# Redesigning a helical minibinder for a Microbacteriaceae PH domain-containing protein

A surface that mixes charged and oily side chains poses two chemical problems. Burying a charge costs its contact with water unless a partner compensates, while covering hydrocarbon pays best when the shapes fit. The site considered here, on a PH domain-containing protein from Microbacteriaceae, had both kinds of surface, and the binder was an 83-residue minibinder. All structures and binding changes were predicted by computation, not measured at the bench.

Target sequence (possibly one domain of the protein): MKNTDEINEWLSELKSERKSLVTKQMVLGNTGAMGALTWVLDTKADDEAVRLKINELEVKRNESMADEMAGVGYGAMIEALKWVLRPQ

Starting binder: DSISELADVRNEFKNEIKEIFKEKKAKGKKSKFTEEELEELEDLLYDYMDKLFAKALIQGKIDPEEIRKKIREAIDKVKAILQ

Backbone model:
């Protein structure tokens, strides 16, 4: 699982990009990733908590299949949490 | 829908924040704030706005009107500081 320094490094990169985002998809991608990463830090989530959150978000994404923008947002959050679960 | 509206809200405020600080930076030596201080204030507004949006997404509790109100209040406070 990624450590706090690695998560904060990616958060810093997301913040550096935020002023140049043009499309709704880019905004939701950026904000979704920030949401997932800050949630991990704020709740001090362990591997199990992160896996449970991915499952919850996948259910919500499936329930929102007709909403393209919801799919982009949930997708970005899920991918960020999968990255957190990867070993260093 | 609410998620699409959130992205629109974020871009609207991004454009407003950009214009506020562009005007203040253009004043140069006439400003009571350094360029670095102006950038710090701008970054604080972005941090607050993005924290509100990020939290709304991960929790799945999106109220665009409440978010607009909070961001408007924050912008108005910063504009008063910049006076």
């Amino acid at each position: 699982m990624k450590n706090t320094d690695e998560i904060n490094e990616w958060l810093s990169e997301l913040k550096s990009e935020r002023k140049s985002l043009v499309t709704k998809q880019m905004v939701l991608g950026n904000t979704g990733a920030m949401g997932a990463l800050t949630w991990v830090l704020d709740t001090k989530a362990d591997d199990e908590a992160v896996r449970l959150k991915i499952n919850e978000l996948e259910v919500k994404r499936n329930e929102s299949m007709a909403d393209e923008m919801a799919g982009v947002g949930y997708g970005a959050m899920i991918e960020a949490l999968k990255w957190v679960l990867r070993p260093q | 829908d609410s998620i699409s509206e959130l992205a629109d809200v974020r871009n609207e405020f991004k454009n407003e924040i950009k214009e506020i600080f562009k005007e203040k930076k253009a004043k140069g030596k006439k400003s009571k704030f350094t360029e670095e201080e102006l950038e710090e204030l701008e970054d604080l507004l972005y941090d607050y706005m993005d924290k509100l949006f990020a939290k709304a997404l991960i929790q799945g509790k999106i109220d665009p009107e409440e978010i607009r109100k909070k961001i408007r209040e924050a912008i108005d406070k910063v504009k008063a500081i910049l006076q």

In the starting model, the binder's first helix ran past target K24, V27, L28 and M69. Its second helix faced target R18 and K19, then reached a largely nonpolar patch around M34, W39 and M77. Each mutant was made from the running best and compared with it, and all changes refer to binder residues.

## 1. S4E

S4E was predicted to boost binding. The serine, in the first helix, had hydrogen-bonded to target K24 and touched target M69. Glutamate lay against both and formed a salt bridge with K24, so a longer, charged partner probably suited that lysine better. Binder E42 also gained contact with target K19. This mutant became the running best.

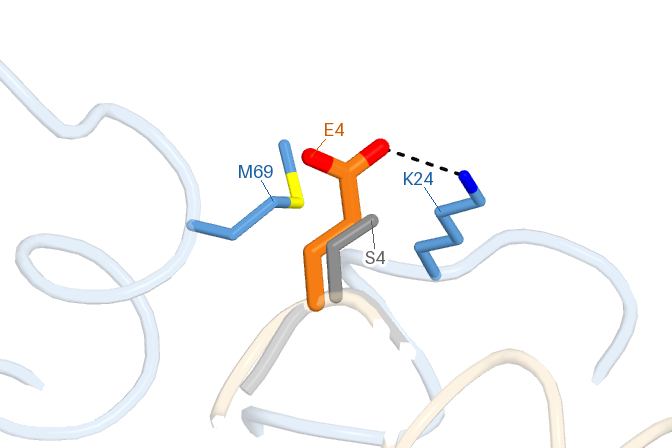
S4E beside target K24 and M69, with the old side chain gray, the new one orange and target residues blue. Dashes in these pictures mark polar contacts in a single prediction; a bond that most other predictions lack is treated as absent in the text.

## 2. Y46E + G60R

The predicted effect of Y46E + G60R was strongly negative. Y46, in the second helix, had rested against target R18 and K19, while G60, in a loop, had only grazed target K60. The mutant could not be placed reliably on the target, leaving no new contacts to interpret. Losing the aromatic ring or a flexible loop glycine could each have been responsible, and both changes were dropped.

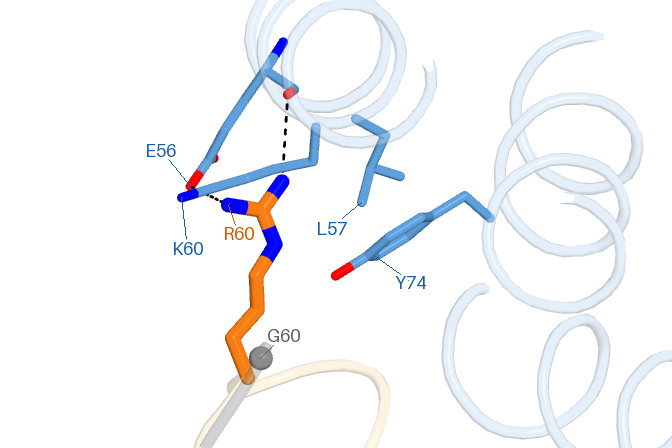
G60R near target E56, L57, K60 and Y74.

## 3. E4M + R10G

E4M + R10G ranked far lower, and the model gave no trustworthy bound arrangement. Methionine could not keep the E4 salt bridge to target K24. Glycine removed the side chain that had touched target V27 and may also have loosened the first helix. The two effects could not be separated, and neither change was kept.

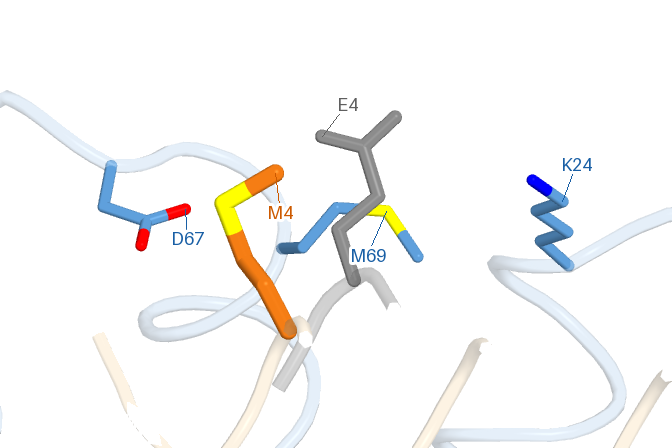
E4M with target K24, D67 and M69.

## 4. I58F

I58F was computed to be unfavorable and was set aside. At this second-helix position, phenylalanine touched the same target residues as isoleucine: G35, A36, W39, K53 and M77. A backbone hydrogen bond to target K53 disappeared, as did contact between binder D1 and target D67. In this setting, the larger side chain reached no additional partners.

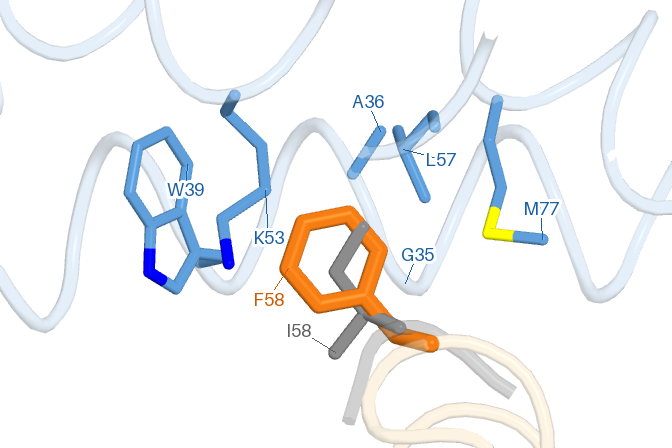
I58F among target G35, A36, W39, K53, L57 and M77.

## 5. S2L

S2L was predicted to diminish binding. Neither residue, at the start of the first helix, made lasting contact with the target. Binder D1 lost its contact with target D67, while binder K14 gained contacts with target K19. These shifts did not clearly explain the result, and serine stayed.

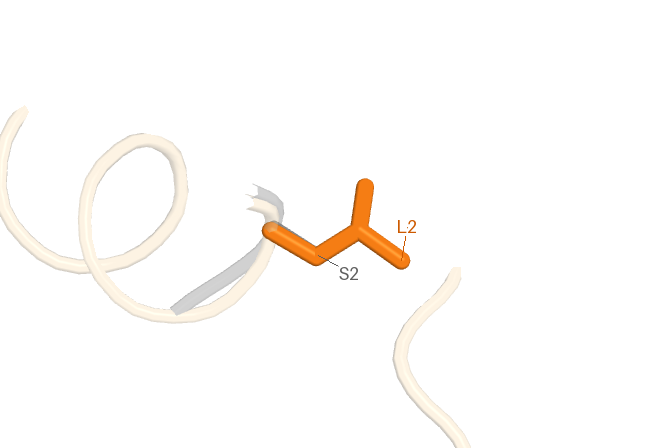
S2L, with no target residue close enough to be drawn.

## 6. D1N + E4F + R10L + K14E

The combination D1N + E4F + R10L + K14E ranked lower. N1 no longer engaged target D67. F4 kept contact with target M69 but gave up K24 and its salt bridge, while L10 still touched target V27. E14 traded a hydrogen bond to the target L21 backbone for a salt bridge with R18.

Binder E42 also lost its salt bridge to target K19. The lost charge pairs plausibly outweighed the new one, although no single change could be blamed. None was carried forward.

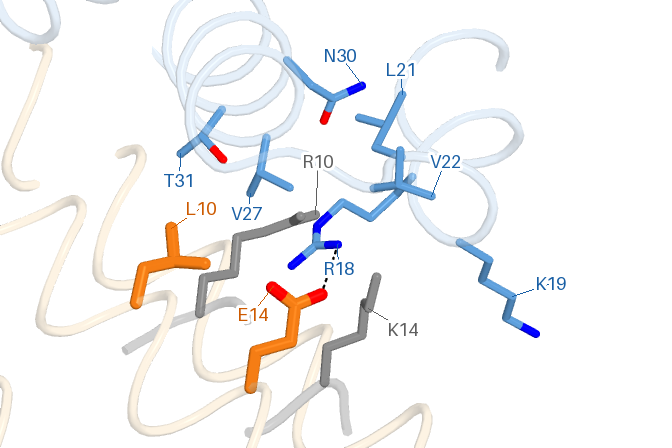
R10L and K14E near target R18, K19, L21 and V27.

## 7. Y46F

The predicted effect of Y46F was essentially neutral. Phenylalanine lay against target R18 and K19 as tyrosine had, suggesting that the hydroxyl was dispensable. A few contacts appeared elsewhere, including a salt bridge from binder D47 to target K15, but the running best stayed as it was.

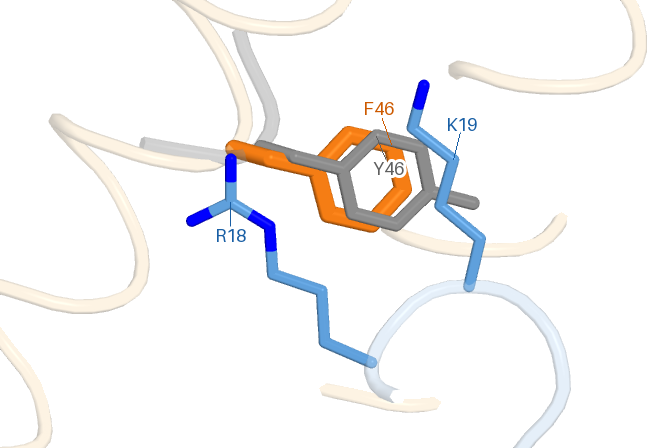
Y46F against target R18 and K19.

## 8. D47E

D47E was computed to be unfavorable. The aspartate, in the second helix, had formed a salt bridge with target R18, whereas glutamate paired with target K15 instead. Binder E42 also lost its hold on target K19. The charge was unchanged, so the extra methylene probably carried the carboxylate away from its better partner. Aspartate was retained.

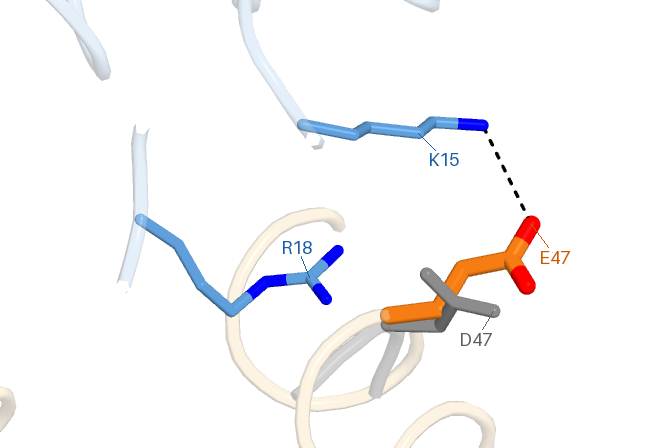
D47E with target K15 and R18.

## 9. Y46F + K51D

Together, Y46F + K51D were predicted to boost binding. F46 preserved the ring's contacts with target R18 and K19, and neither residue at position 51 engaged the target consistently. Since Y46F alone had been neutral on the same background, the gain pointed to K51D, by itself or in concert with F46.

Direct contacts did not explain it, but a more negative second helix might have suited the nearby target K15, R18 and K19. Both changes entered the running best.

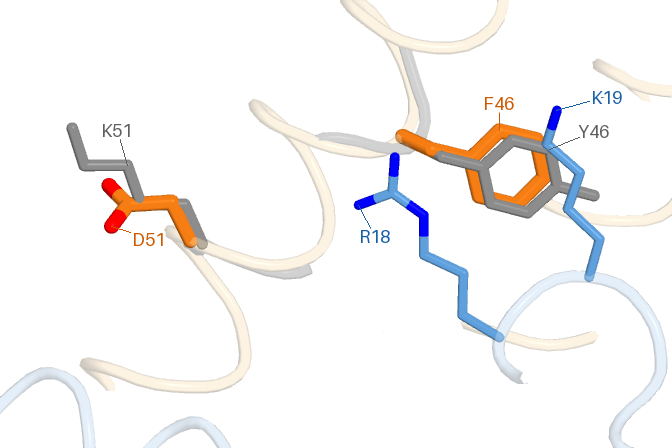
Y46F and K51D, shown with target R18 and K19.

## 10. R10Y

R10Y ranked higher and was adopted. Arginine had touched target V27 and hydrogen-bonded to the backbone of target R18. Tyrosine gave up that bond but spread across V27 and T31, and binder D43 gained a salt bridge with target R18. The ring may have covered this surface better while removing a positive charge near the target's arginine.

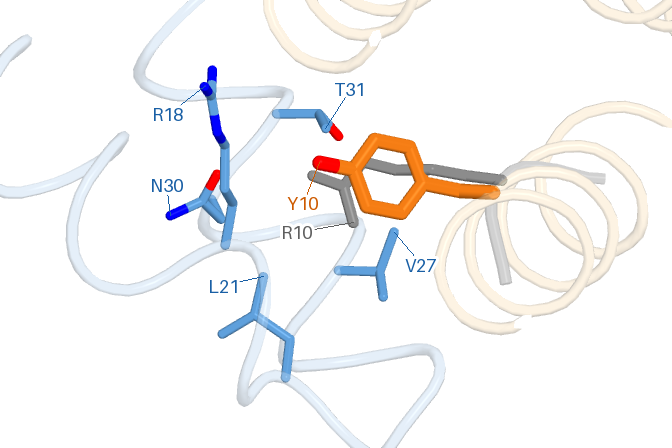
R10Y among target R18, L21, V27, N30 and T31.

## 11. K14P

K14P was predicted to diminish binding sharply and was discarded. Lysine had touched target K19 and hydrogen-bonded to the target L21 backbone, and proline did neither. Binder A7, Y10 and N11 also lost contacts, with target V27, T31 and V22 respectively. Proline lacks the amide hydrogen that a helix needs, so distortion of the first helix was a likelier cause than the missing lysine alone.

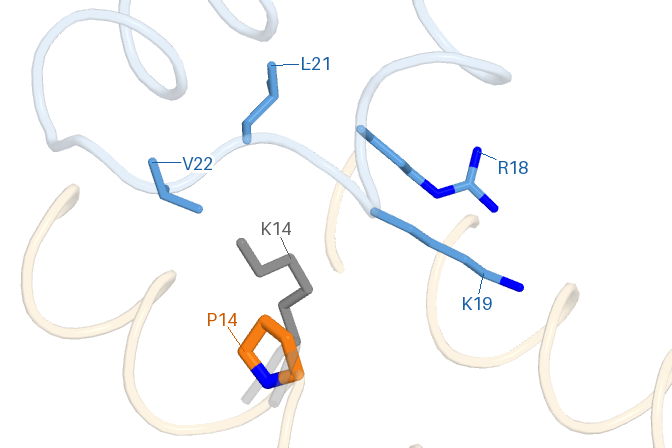
K14P near target R18, K19, L21 and V22.

## 12. N11Q + K18M

For N11Q + K18M, the predicted effect was positive. N11 had hydrogen-bonded to the backbone of target V22. The longer glutamine reached the backbones of both L21 and V22 in that loop and also touched V27. Further along the first helix, M18 replaced a hydrogen bond to the target K19 backbone with side-chain packing against K19.

Better reach and one less positive charge beside a target lysine could both have helped, even though binder D43 lost its salt bridge to K19. The pair joined the running best.

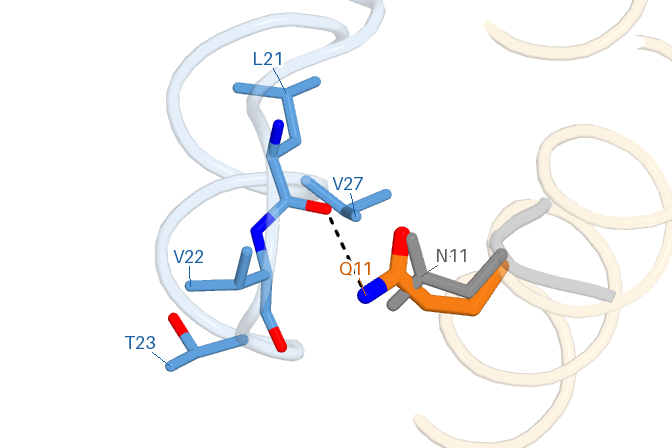
N11Q beside target L21, V22, T23 and V27.

## 13. E66K

E66K left predicted binding about the same. The position lay in the third helix, and neither side chain had a persistent target partner, which probably explained why a charge reversal mattered so little. Glutamate was kept.

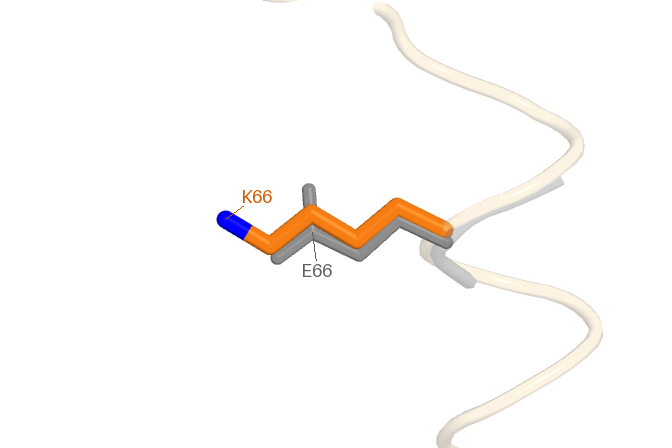
E66K, with no target residue within drawing range.

## 14. D1S + S2L + K14A + I58F

D1S + S2L + K14A + I58F was computed to be favorable. D1 had placed a negative charge beside target D67, and serine replaced that likely repulsion with a hydrogen bond. L2 stayed clear of the target. A14 gave up the lysine's contacts with target K19 and L21, while binder Y10 shifted from target T31 to L21. F58 lost the backbone hydrogen bond to target K53 but kept isoleucine's packing partners and added target L57 and L81.

S2L and I58F had each ranked lower alone on an earlier background. Either their effects depended on context, as the wider reach of F58 suggested, or the other changes outweighed them. All four were carried forward. The tolerance of alanine also supported a proline-specific problem in mutant 11.

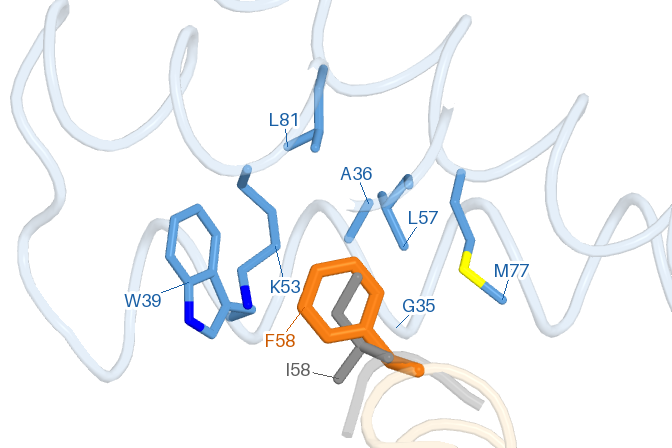
I58F among target G35, A36, W39, K53, L57, M77 and L81.

## 15. F58H

The predicted effect of F58H was strongly negative. Histidine kept contact with target W39 and K53 but lost G35, A36, L57, M77 and L81. Binder A54 also lost contact with target M34. A smaller, polar ring was probably a poor match for this mostly hydrophobic pocket, and phenylalanine stayed.

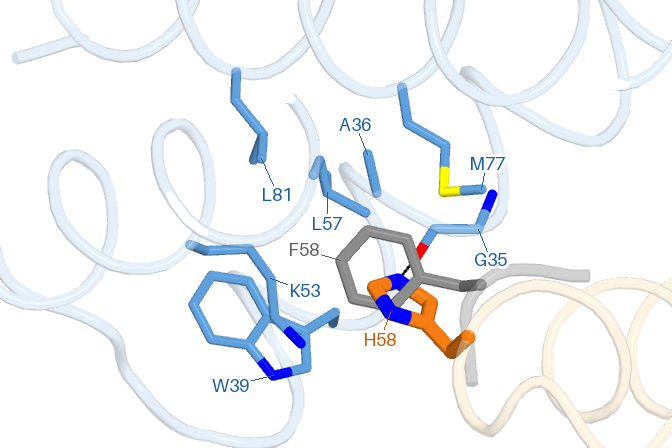
F58H with target G35, A36, W39, K53, L57, M77 and L81.

## 16. D50E + A54Q

D50E + A54Q ranked lower and was not kept. Both original residues, in the second helix, had touched target M34. E50 preserved the salt bridge to target R18 but left M34, while Q54 kept M34, reached G35 and hydrogen-bonded to target T38. Binder D43 lost its backbone hydrogen bond to R18. Despite the new contacts, the longer side chains may have disturbed the seating of the helix.

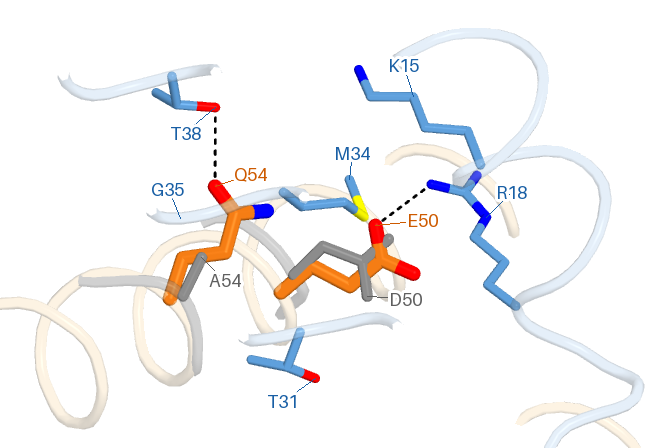
A54Q and D50E near target R18, M34, G35 and T38.

## 17. D8E

D8E made no appreciable difference to predicted binding. Both acids, in the first helix, lay against target K24 and formed a salt bridge with it. The flexible lysine could apparently accommodate either length, and the running best kept aspartate.

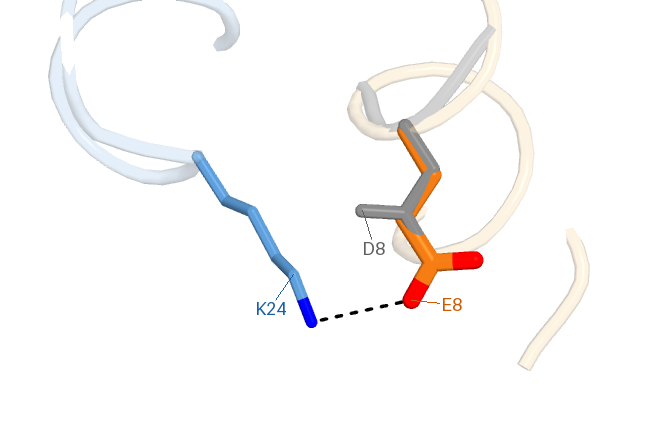
D8E beside target K24.

## 18. D47N + A54V

D47N + A54V was predicted to diminish binding. D47 had by then formed salt bridges with target K15 and R18, whereas asparagine offered only a hydrogen bond to R18. V54 added target G35 to the existing M34 contact, and binder D43 again lost its backbone hydrogen bond to R18. Lost charge, or a bulkier and less helix-friendly valine, could have accounted for the decline. Neither change was kept.

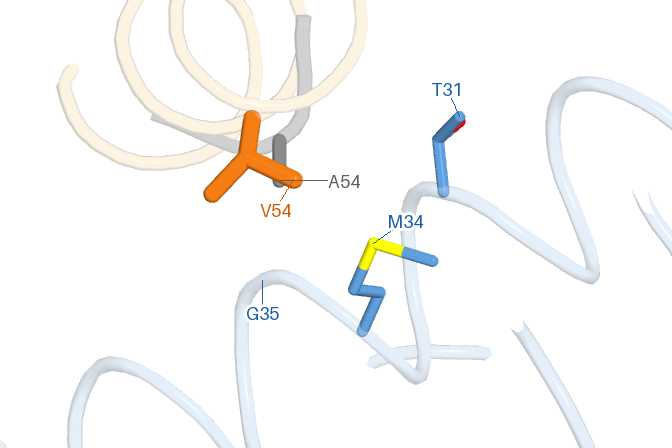
A54V near target T31, M34 and G35.

## The overall best design

Mutant 14 was the overall best. It ranked far higher than the starting binder, with a confidently predicted interface, and carried D1S + S2L + S4E + R10Y + N11Q + K14A + K18M + Y46F + K51D + I58F.

Final binder: SLIEELADVYQEFANEIMEIFKEKKAKGKKSKFTEEELEELEDLLFDYMDDLFAKALFQGKIDPEEIRKKIREAIDKVKAILQ

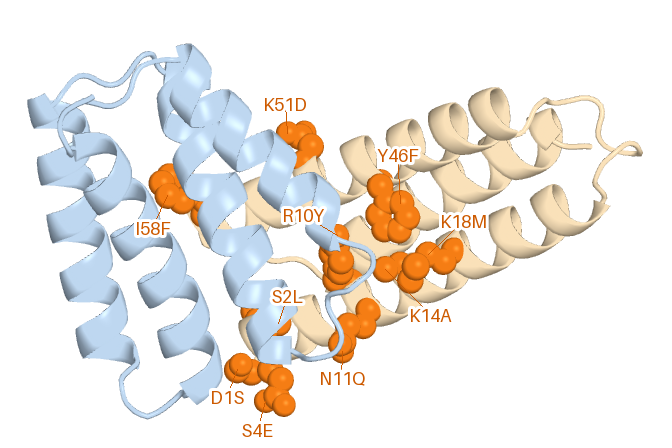
The whole final complex, with the target pale blue, the binder pale orange and side chains that differ from the start as orange spheres.

## What this target wants from a binder

The predictions favored acids facing the target's basic residues. Binder E4 and D8 paired with target K24, E42 with K19, D43 and D50 with R18, and D47 with both K15 and R18. Position 8 accepted either acid, whereas position 47 preferred aspartate. An acid at 51 appeared to help without direct contact.

They also favored nonpolar cover between the charges. Binder I3, A7 and L57 gathered around target L28, Y10 covered target L21 and V27, and M18 and an aromatic ring at 46 lay against target K19. Position 58 called for a large hydrophobic side chain in the pocket by target W39 and M77, with phenylalanine's merit depending on context. Neutral hydrogen bonders featured in the favored combinations at position 11, facing the target's loop backbone, and position 1, beside target D67.

The clearest things to avoid were proline at 14 and histidine at 58. The predictions also argued against losing the acid at 4 or 47, glycine at 10, glutamate at 46, arginine at 60 and enlarging A54, although each of those was tested only alongside other changes.